# Reviewing a minibinder interface against RhaS

The target was the HTH-type transcriptional activator RhaS from Bacteroidota, possibly a single domain of the full protein.

Target sequence: MRFYERQFITRSKSNWDVLTRFEHLLDEYFEGNVAERDGLPSVKFFADKLYLSSNYFGDMLKKETGKTPQEYIQEKVIEVAKDRISGTEDTVSQIAYSLGFQYPQHLCRLSKKRMGCTPNQYRTQMIS

The site lay in the C-terminal part of this sequence, across several helices and their connecting loops. All structures and effects on binding described here were computed, not measured.

Starting binder: MSFEEIVKELKEIIEKMLAAHRAGKLSDDDYKELENFYNKHDTSELSDRVDEVEKENPPKSPEDLYEANIRLLERLLKELDELQ

This is the structural model for those sequences.
């Protein structure tokens, strides 16, 4: 079955496999302490892991999801931030450093841009 | 509130943060004041400018964070002065 599928893999099916691998790498990046140790991941980091140029990776991801790799990464960062805001009592600074931000206030501006509110405002909304 | 008044408010917050940081007293309350500023104002142009300054001025290592924050806050004050 597997080598049969390799003969008939379409570009769309191959792109789906790359997307699945990207999502796994992205989840893995934020599960441990990799982000805290190494900082926010770059598009190039993932493209290299996928054995793709950044341009090809960007074009493929845009075609399959409607989003650039940077947008996808930022959405993942915000998703993890929301989980930590609601699931812990950590300060905004502690959460920001755990996600790989070099300056905690950057998380505040990104959160405002992507969520319409800052981390502490989000936490307040979750309590009420 | 005018853009000039918003820039002035940010400058005052940054000046306070810098003074507190030099005194070894920068705290979560200081960061909350800055966060409230971004929450209160429609600041997309200003936020983009601050993002650029931060990107250009990263810490050199985790051990450099204290000094990097001083350099960053001083650079931000210079940037905000140029907006007036």
């Amino acid at each position: 079955m597997r080598f049969y599928e390799r003969q008939f893999i379409t570009r769309s099916k191959s792109n789906w496999d790359v997307l699945t691998r990207f999502e796994h790498l992205l989840d893995e990046y934020f599960e441990g302490n990799v982000a805290e140790r190494d900082g926010l991941p770059s598009v190039k980091f993932f493209a290299d892991k996928l054995y793709l140029s950044s341009n090809y990776f960007g074009d493929m991801l845009k075609k399959e999801t409607g989003k650039t790799p940077q947008e996808y990464i930022q959405e993942k960062v915000i998703e993890v931030a929301k989980d930590r805001i609601s699931g812990t009592e950590d300060t905004v600074s502690q959460i920001a450093y755990s996600l790989g931000f070099q300056y905690p206030q950057h998380l505040c501006r990104l959160s405002k841009k992507r969520m319409g509110c800052t981390p502490n405002q989000y936490r307040t909304q979750m309590i009420s | 509130m005018s853009f000039e008044e918003i820039v002035k408010e940010l400058k005052e917050i940054i000046e306070k943060m810098l003074a507190a940081h030099r005194a070894g007293k920068l705290s979560d309350d200081d960061y909350k004041e800055l966060e409230n500023f971004y929450n209160k104002h429609d600041t997309s142009e200003l936020s983009d400018r601050v993002d650029e300054v931060e990107k250009e001025n990263p810490p050199k290592s985790p051990e450099d964070l204290y000094e990097a924050n001083i350099r960053l806050l001083e650079r931000l004050l210079k940037e905000l002065d140029e907006l007036q």

The binder had 84 residues, so higher residue numbers belong to the target. Its helix 2 ran past T91, Q105, C108, K112, T118, N120 and Q121. Helix 3 faced R109 and Y103, while the following loop and helix 4 met Y97, Q102 and Y103. Each step changed the binder and was compared with the incumbent, the best design up to that point.

## 1. S47Y, N57M and N69M

S47 in helix 3 rested against R109, loop residue N57 made a backbone hydrogen bond with Y103, and N69 in helix 4 grazed Y103. Replacing all three was predicted to impair binding severely, and the starting design stayed. The variant could not be placed reliably; the larger side chains may have crowded the interface.

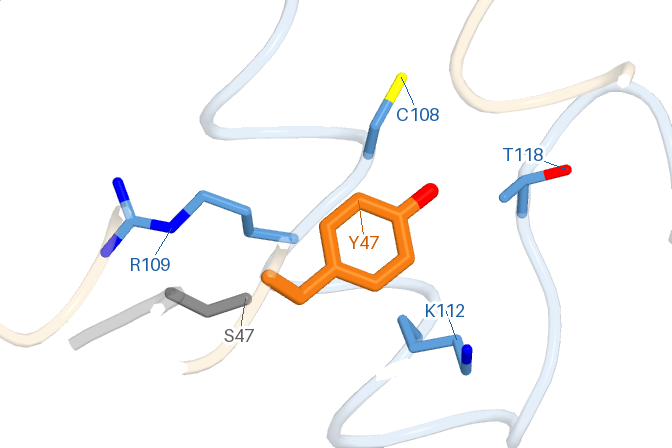
S47Y is shown near the target's C108, R109, K112 and T118, with the old side chain gray, the new one orange and target residues blue. Here and below, any dashes link polar atoms that lie close in one sampled model; the text counts only contacts that most of the models share.

## 2. Y31F and Y38L

Both tyrosines belonged to helix 2, where Y31 brushed S93 and Q105 and Y38 lay against R109. The modelled interface deteriorated sharply, and neither change was kept. No dependable pose emerged. Aromatic rings stack well with arginine, so losing the ring at 38 was a plausible but untested cause.

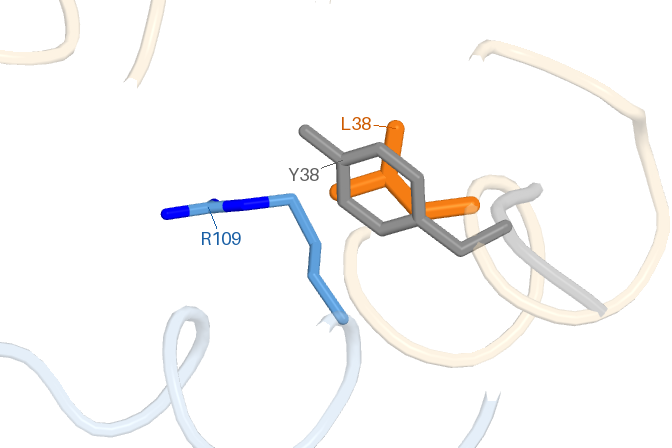
Y38L, laid onto the earlier design's pose, is shown with the target's R109.

## 3. Y31L and L65R

Y31 had only marginal contact with S93 and Q105, while L65 in helix 4 leaned on Y97. This pair was predicted to improve binding and became the incumbent.

L31 now nestled against V92, and R65 preserved the contact with Y97. Elsewhere, S47 loosened from R109 and E54 lost a hydrogen bond to Q105. Leucine probably suited the nonpolar V92 better than a bulky ring did, and arginine can lie along a tyrosine face, but either change could have produced the gain.

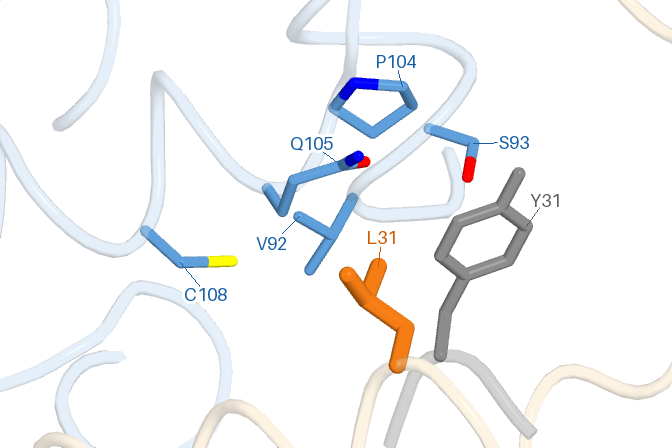
Y31L is shown among the target's V92, S93, P104, Q105 and C108.

## 4. D51N and L72V

D51 in helix 3 formed a salt bridge with R109, and L72 in helix 4 sat against Y103. Predicted binding was greatly diminished, so the incumbent stood. The binder had no trustworthy placement. Asparagine lacks the charge for a salt bridge and valine has less reach than leucine, so both contacts may have suffered.

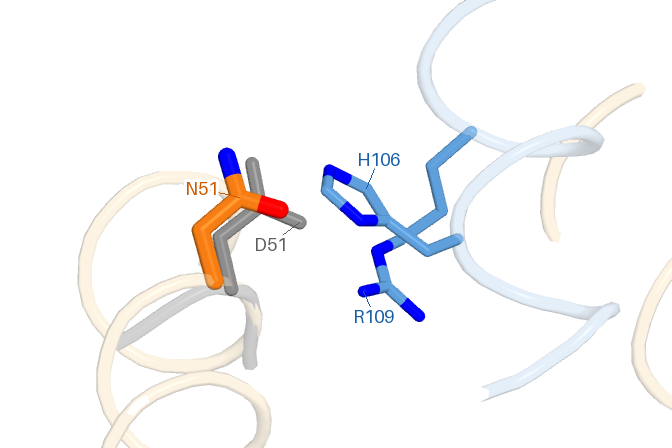
D51N, laid onto the earlier design's pose, is shown with the target's H106 and R109.

## 5. K32M, D51E and L72Y

K32 in helix 2 skimmed N120, D51 paired with R109, and L72 contacted Y103. With these replaced, the modelled interface deteriorated badly, and the variant was dropped.

Locally it looked richer. M32 lay against N120, and Y72 against Y103, Q105 and H106. E51 bridged to R109 and K113 and hydrogen-bonded to the target's Q74. However, N39 lost its hydrogen bonds to K112 and Q121, and E54 left Y103 for H106. The new side chains may have shifted the binder at the expense of established contacts.

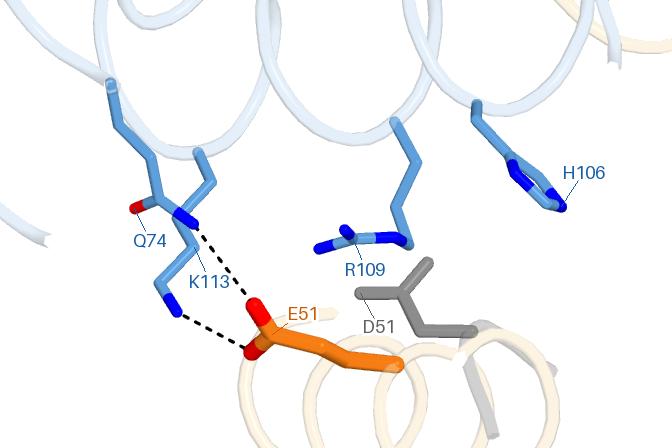
D51E is shown with the target's Q74, H106, R109 and K113.

## 6. L31Y and E35I

L31 touched V92. A turn further along helix 2, E35 lay against C108, T118 and N120 and hydrogen-bonded to the latter two. The changes were predicted to impair binding heavily and were discarded.

Y31 found no stable partner, I35 retained only C108, and N39 came away from T118, although H41 gained a backbone hydrogen bond with K112. An isoleucine side chain cannot hydrogen-bond, which probably compounded the loss at V92.

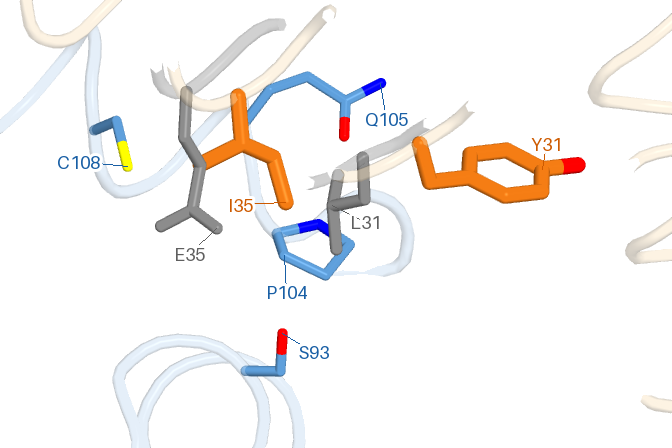
E35I and L31Y are shown near the target's S93, P104, Q105 and C108, with the old binder laid onto the new pose.

## 7. E54M and L72I

E54 in helix 3 both rested on Y103 and formed a salt bridge with R109, while L72 also met Y103. A steep fall in predicted binding left the incumbent in place. No convincing complex was obtained. Methionine offered length without charge, and isoleucine's earlier branch may have fitted the ring poorly.

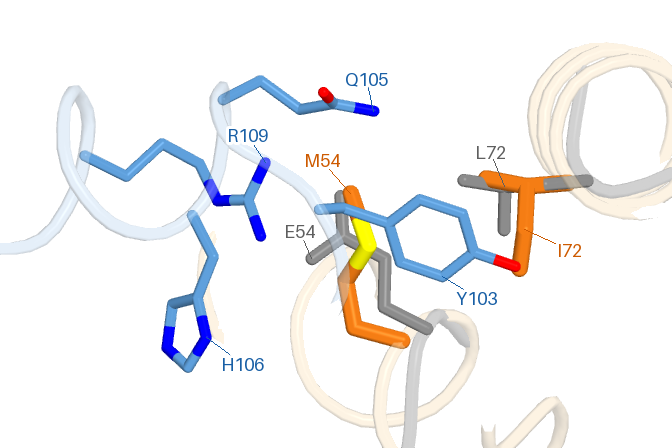
E54M and L72I, laid onto the earlier design's pose, are shown with the target's Y103, Q105, H106 and R109.

## 8. N69S and L72R

In helix 4, N69 lightly touched Y103 and Q105, and L72 lay against Y103. This pair, too, was predicted to diminish binding greatly and was set aside. Its pose was uncertain. Arginine at 72 may have been too long, or unwelcome in a region near the positively charged R109.

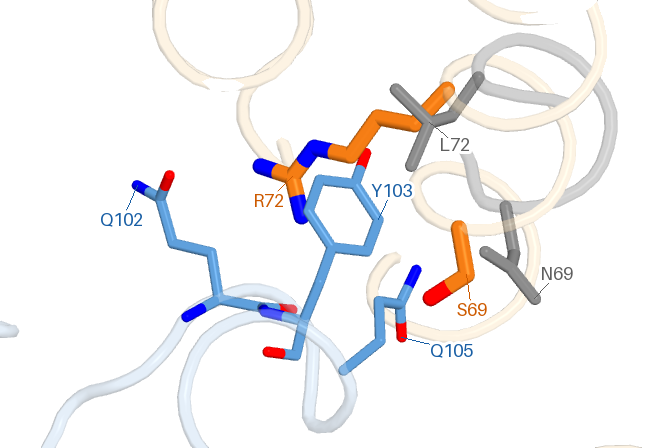
N69S and L72R, laid onto the earlier design's pose, are shown with the target's Q102, Y103 and Q105.

## 9. L31Y, D51V and R65V

These positions engaged V92, R109 and Y97, respectively. The modelled interface deteriorated drastically, and the incumbent remained. Without a reliable pose no single cause could be assigned, though the step removed a salt bridge and undid the leucine and arginine adopted in step 3.

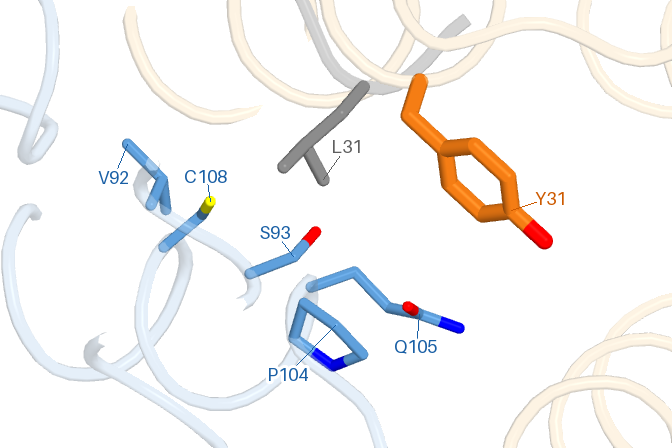
L31Y, laid onto the earlier design's pose, is shown with the target's V92, S93, P104, Q105 and C108.

## 10. I14L, N39D and N69R

I14 in helix 1 had no lasting target contact. N39 in helix 2 touched T118, hydrogen-bonded to Q121 and made a backbone hydrogen bond with K112, while N69 grazed Y103 and Q105. The combination was predicted to impair binding substantially and was not retained.

L14 stayed clear of the target, and R69 reached Y97 and the Q102 backbone. D39 hydrogen-bonded to T118 and Q121, but the K112 bond disappeared, as did the bond from E35 to T118. The neighbouring acids at 35 and 39 may have competed, though the contacts did not clearly explain so large a loss.

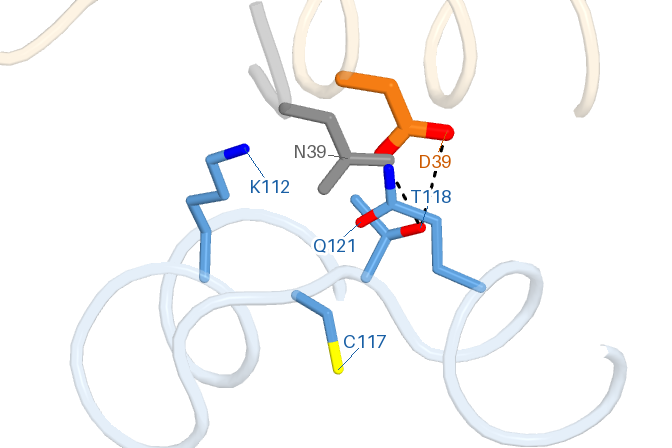
N39D is shown with the target's K112, C117, T118 and Q121.

## 11. E54A, R65V and L72N

E54 linked Y103 and R109, R65 lay along Y97, and L72 contacted Y103. Predicted binding dropped far below the incumbent's, and the changes were abandoned. The binder could not be positioned with confidence. Shorter or more polar replacements probably covered the target's tyrosines less well, and alanine ruled out the salt bridge.

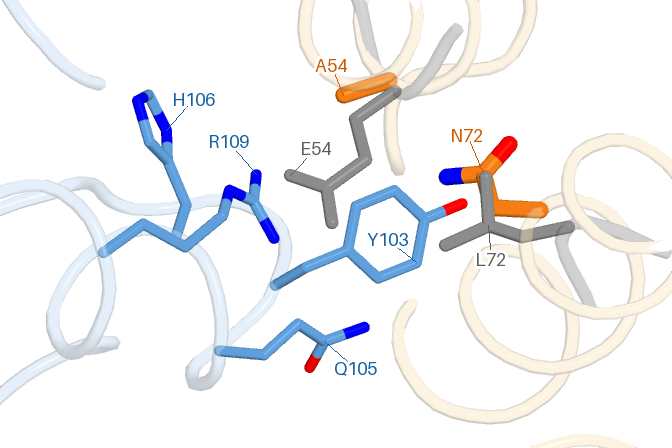
E54A and L72N, laid onto the earlier design's pose, are shown with the target's Y103, Q105, H106 and R109.

## 12. V50W, R65M and L72Y

V50 in helix 3 sat against R109, R65 against Y97 and L72 against Y103. The incumbent survived, as the modelled interface deteriorated severely. No credible pose was found, perhaps because large rings did not fit where compact aliphatic side chains had been.

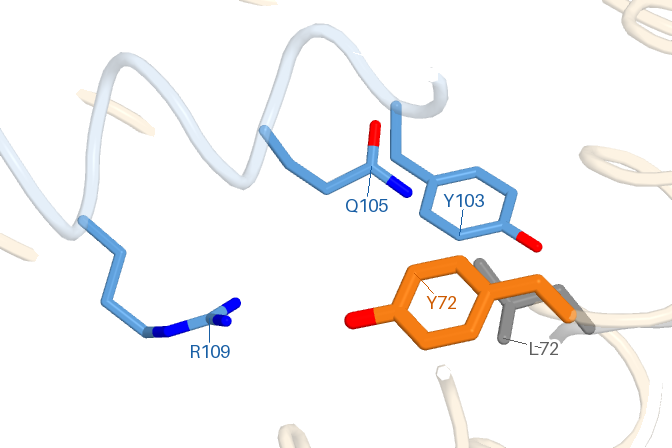
L72Y is shown with the target's Y103, Q105 and R109.

## 13. D28E, E35Q and S47D

In the incumbent, D28 in helix 2 had no persistent partner. E35 touched C108 and hydrogen-bonded to T118 and N120, and S47 only brushed R109. The changes were predicted to boost binding, and all three entered the new incumbent.

E28 reached T91 and hydrogen-bonded to S93, probably thanks to its extra methylene. Q35 still lay against C108, T118 and N120 and kept the bonds to T118 and the N120 backbone, though not the other bond to N120. Y38 gained a backbone hydrogen bond with K112. D47 remained at the fringe of R109, where its charge may have helped. No variant separated these contributions.

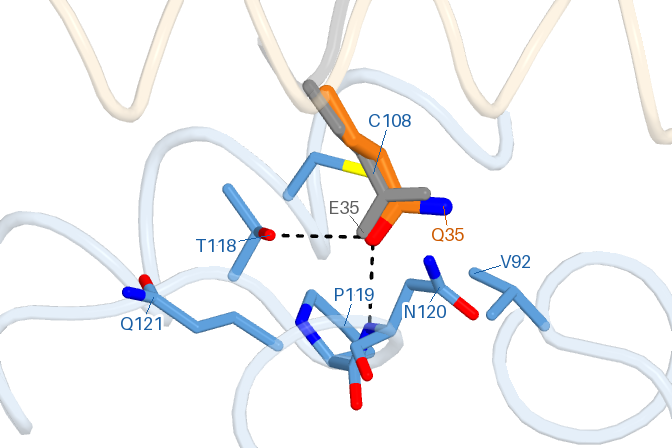
E35Q is shown with the target's V92, C108, T118, P119, N120 and Q121.

## 14. E54F and A68M

E54 contacted Y103 and R109, while A68 in helix 4 sat close against Y103 and made a backbone hydrogen bond with it. The pair was predicted to diminish binding sharply and went no further. Its placement was unreliable. Phenylalanine removed the charge facing R109, and methionine may have overfilled the space at 68.

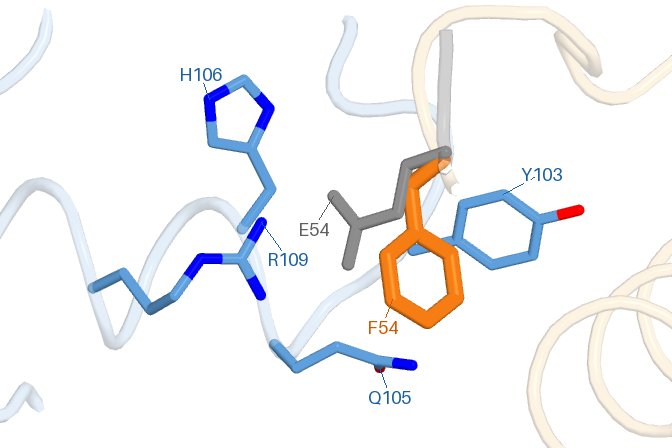
E54F, laid onto the earlier design's pose, is shown with the target's Y103, Q105, H106 and R109.

## 15. H41S, D47S and E54D

Loop residue H41 skimmed K112, D47 skimmed R109, and E54 spanned Y103 and R109. A large deterioration of the modelled interface followed, leaving the incumbent unchanged. No firm pose was available. Aspartate preserved the charge at 54, so reach may matter there too, although the serines could have contributed.

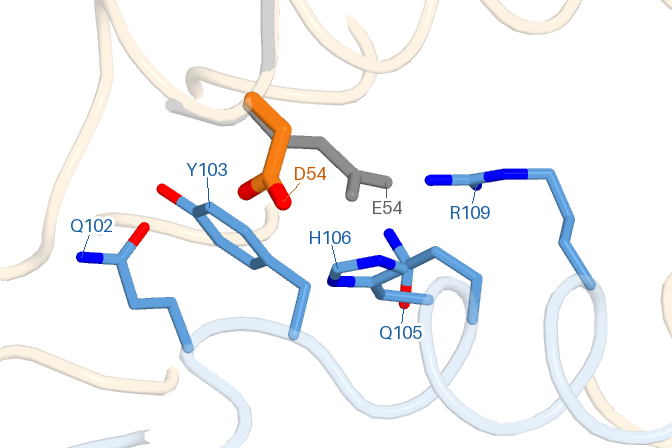
E54D, laid onto the earlier design's pose, is shown with the target's Q102, Y103, Q105, H106 and R109.

## 16. E28M and H41E

E28 touched T91 and hydrogen-bonded to S93, while H41 lay at the edge of K112. These changes were predicted to impair binding greatly and were rejected. The complex could not be modelled confidently. Methionine would be a poor partner for the S93 hydroxyl, and any attraction between E41 and K112 apparently failed to compensate.

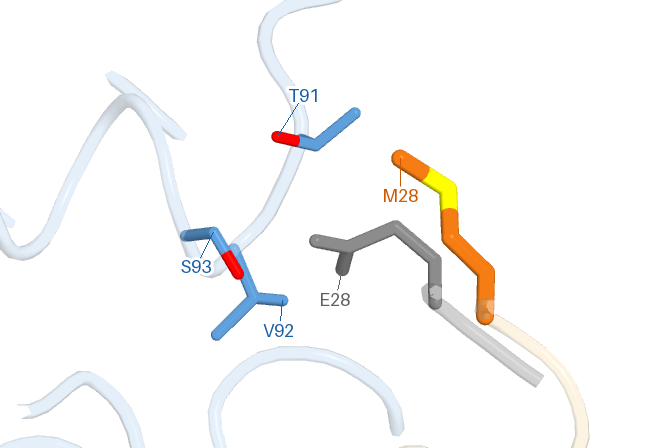
E28M, laid onto the earlier design's pose, is shown with the target's T91, V92 and S93.

## 17. Q35V, N39A and N57S

Q35 hydrogen-bonded to T118 and N120, N39 to K112, T118 and Q121, and N57 through the backbone to Y103. The modelled interface deteriorated, clearly though less than in the other losses, and the incumbent held.

V35 moved to P104 and Q105, A39 only grazed C108 and T118, and S57 scarcely met Y103. Y38 gained contact with Q105, D47 with R109 and P58 with Q102, but E28 and L31 lost T91, S93 and V92. Helix 2 seemed to have slid once its polar anchors were gone.

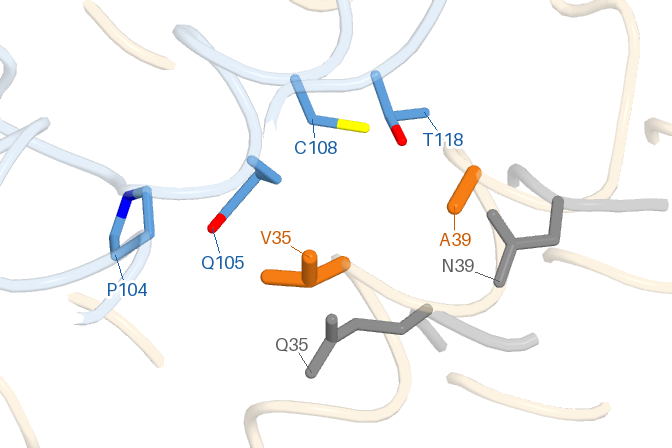
Q35V and N39A are shown near the target's P104, Q105, C108 and T118, with the old binder laid onto the new pose.

## What the predictions favor

The best design came from step 13 and carried D28E, Y31L, E35Q, S47D and L65R. Its predicted binding was far better than the starting design's, and its interface was modelled with confidence.

Final binder: MSFEEIVKELKEIIEKMLAAHRAGKLSEDDLKELQNFYNKHDTSELDDRVDEVEKENPPKSPEDRYEANIRLLERLLKELDELQ

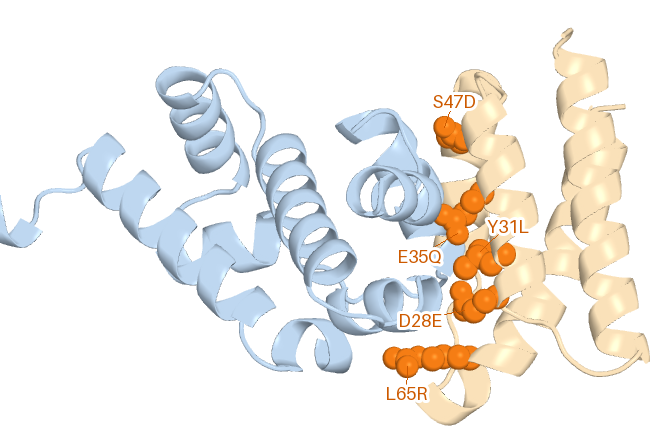
The whole final complex is shown with the target pale blue, the binder pale orange and side chains that differ from the start as orange spheres.

Because changes always came in groups, the preferences at individual positions remain inferences. Along helix 2, the predictions favor glutamate at 28 to reach T91 and S93, and leucine rather than an aromatic ring at 31, against V92, P104 and Q105. They favor polar side chains at 35 and 39, best seen as glutamine and asparagine, to hydrogen-bond with T118, N120 and Q121.

Around the target's R109, they favor aspartate at 51 and glutamate at 54, flanked by Y38 and a compact V50. Around Y103, they favor keeping N57, P59, a small A68, N69 and L72, with R65 lying along Y97.

The changes to avoid are those that neutralize or resize the acids at 51 and 54, put nonpolar residues at 28, 35 or 39, or replace L72. Every variant containing one of these had poorer predicted binding, even when it added contacts elsewhere.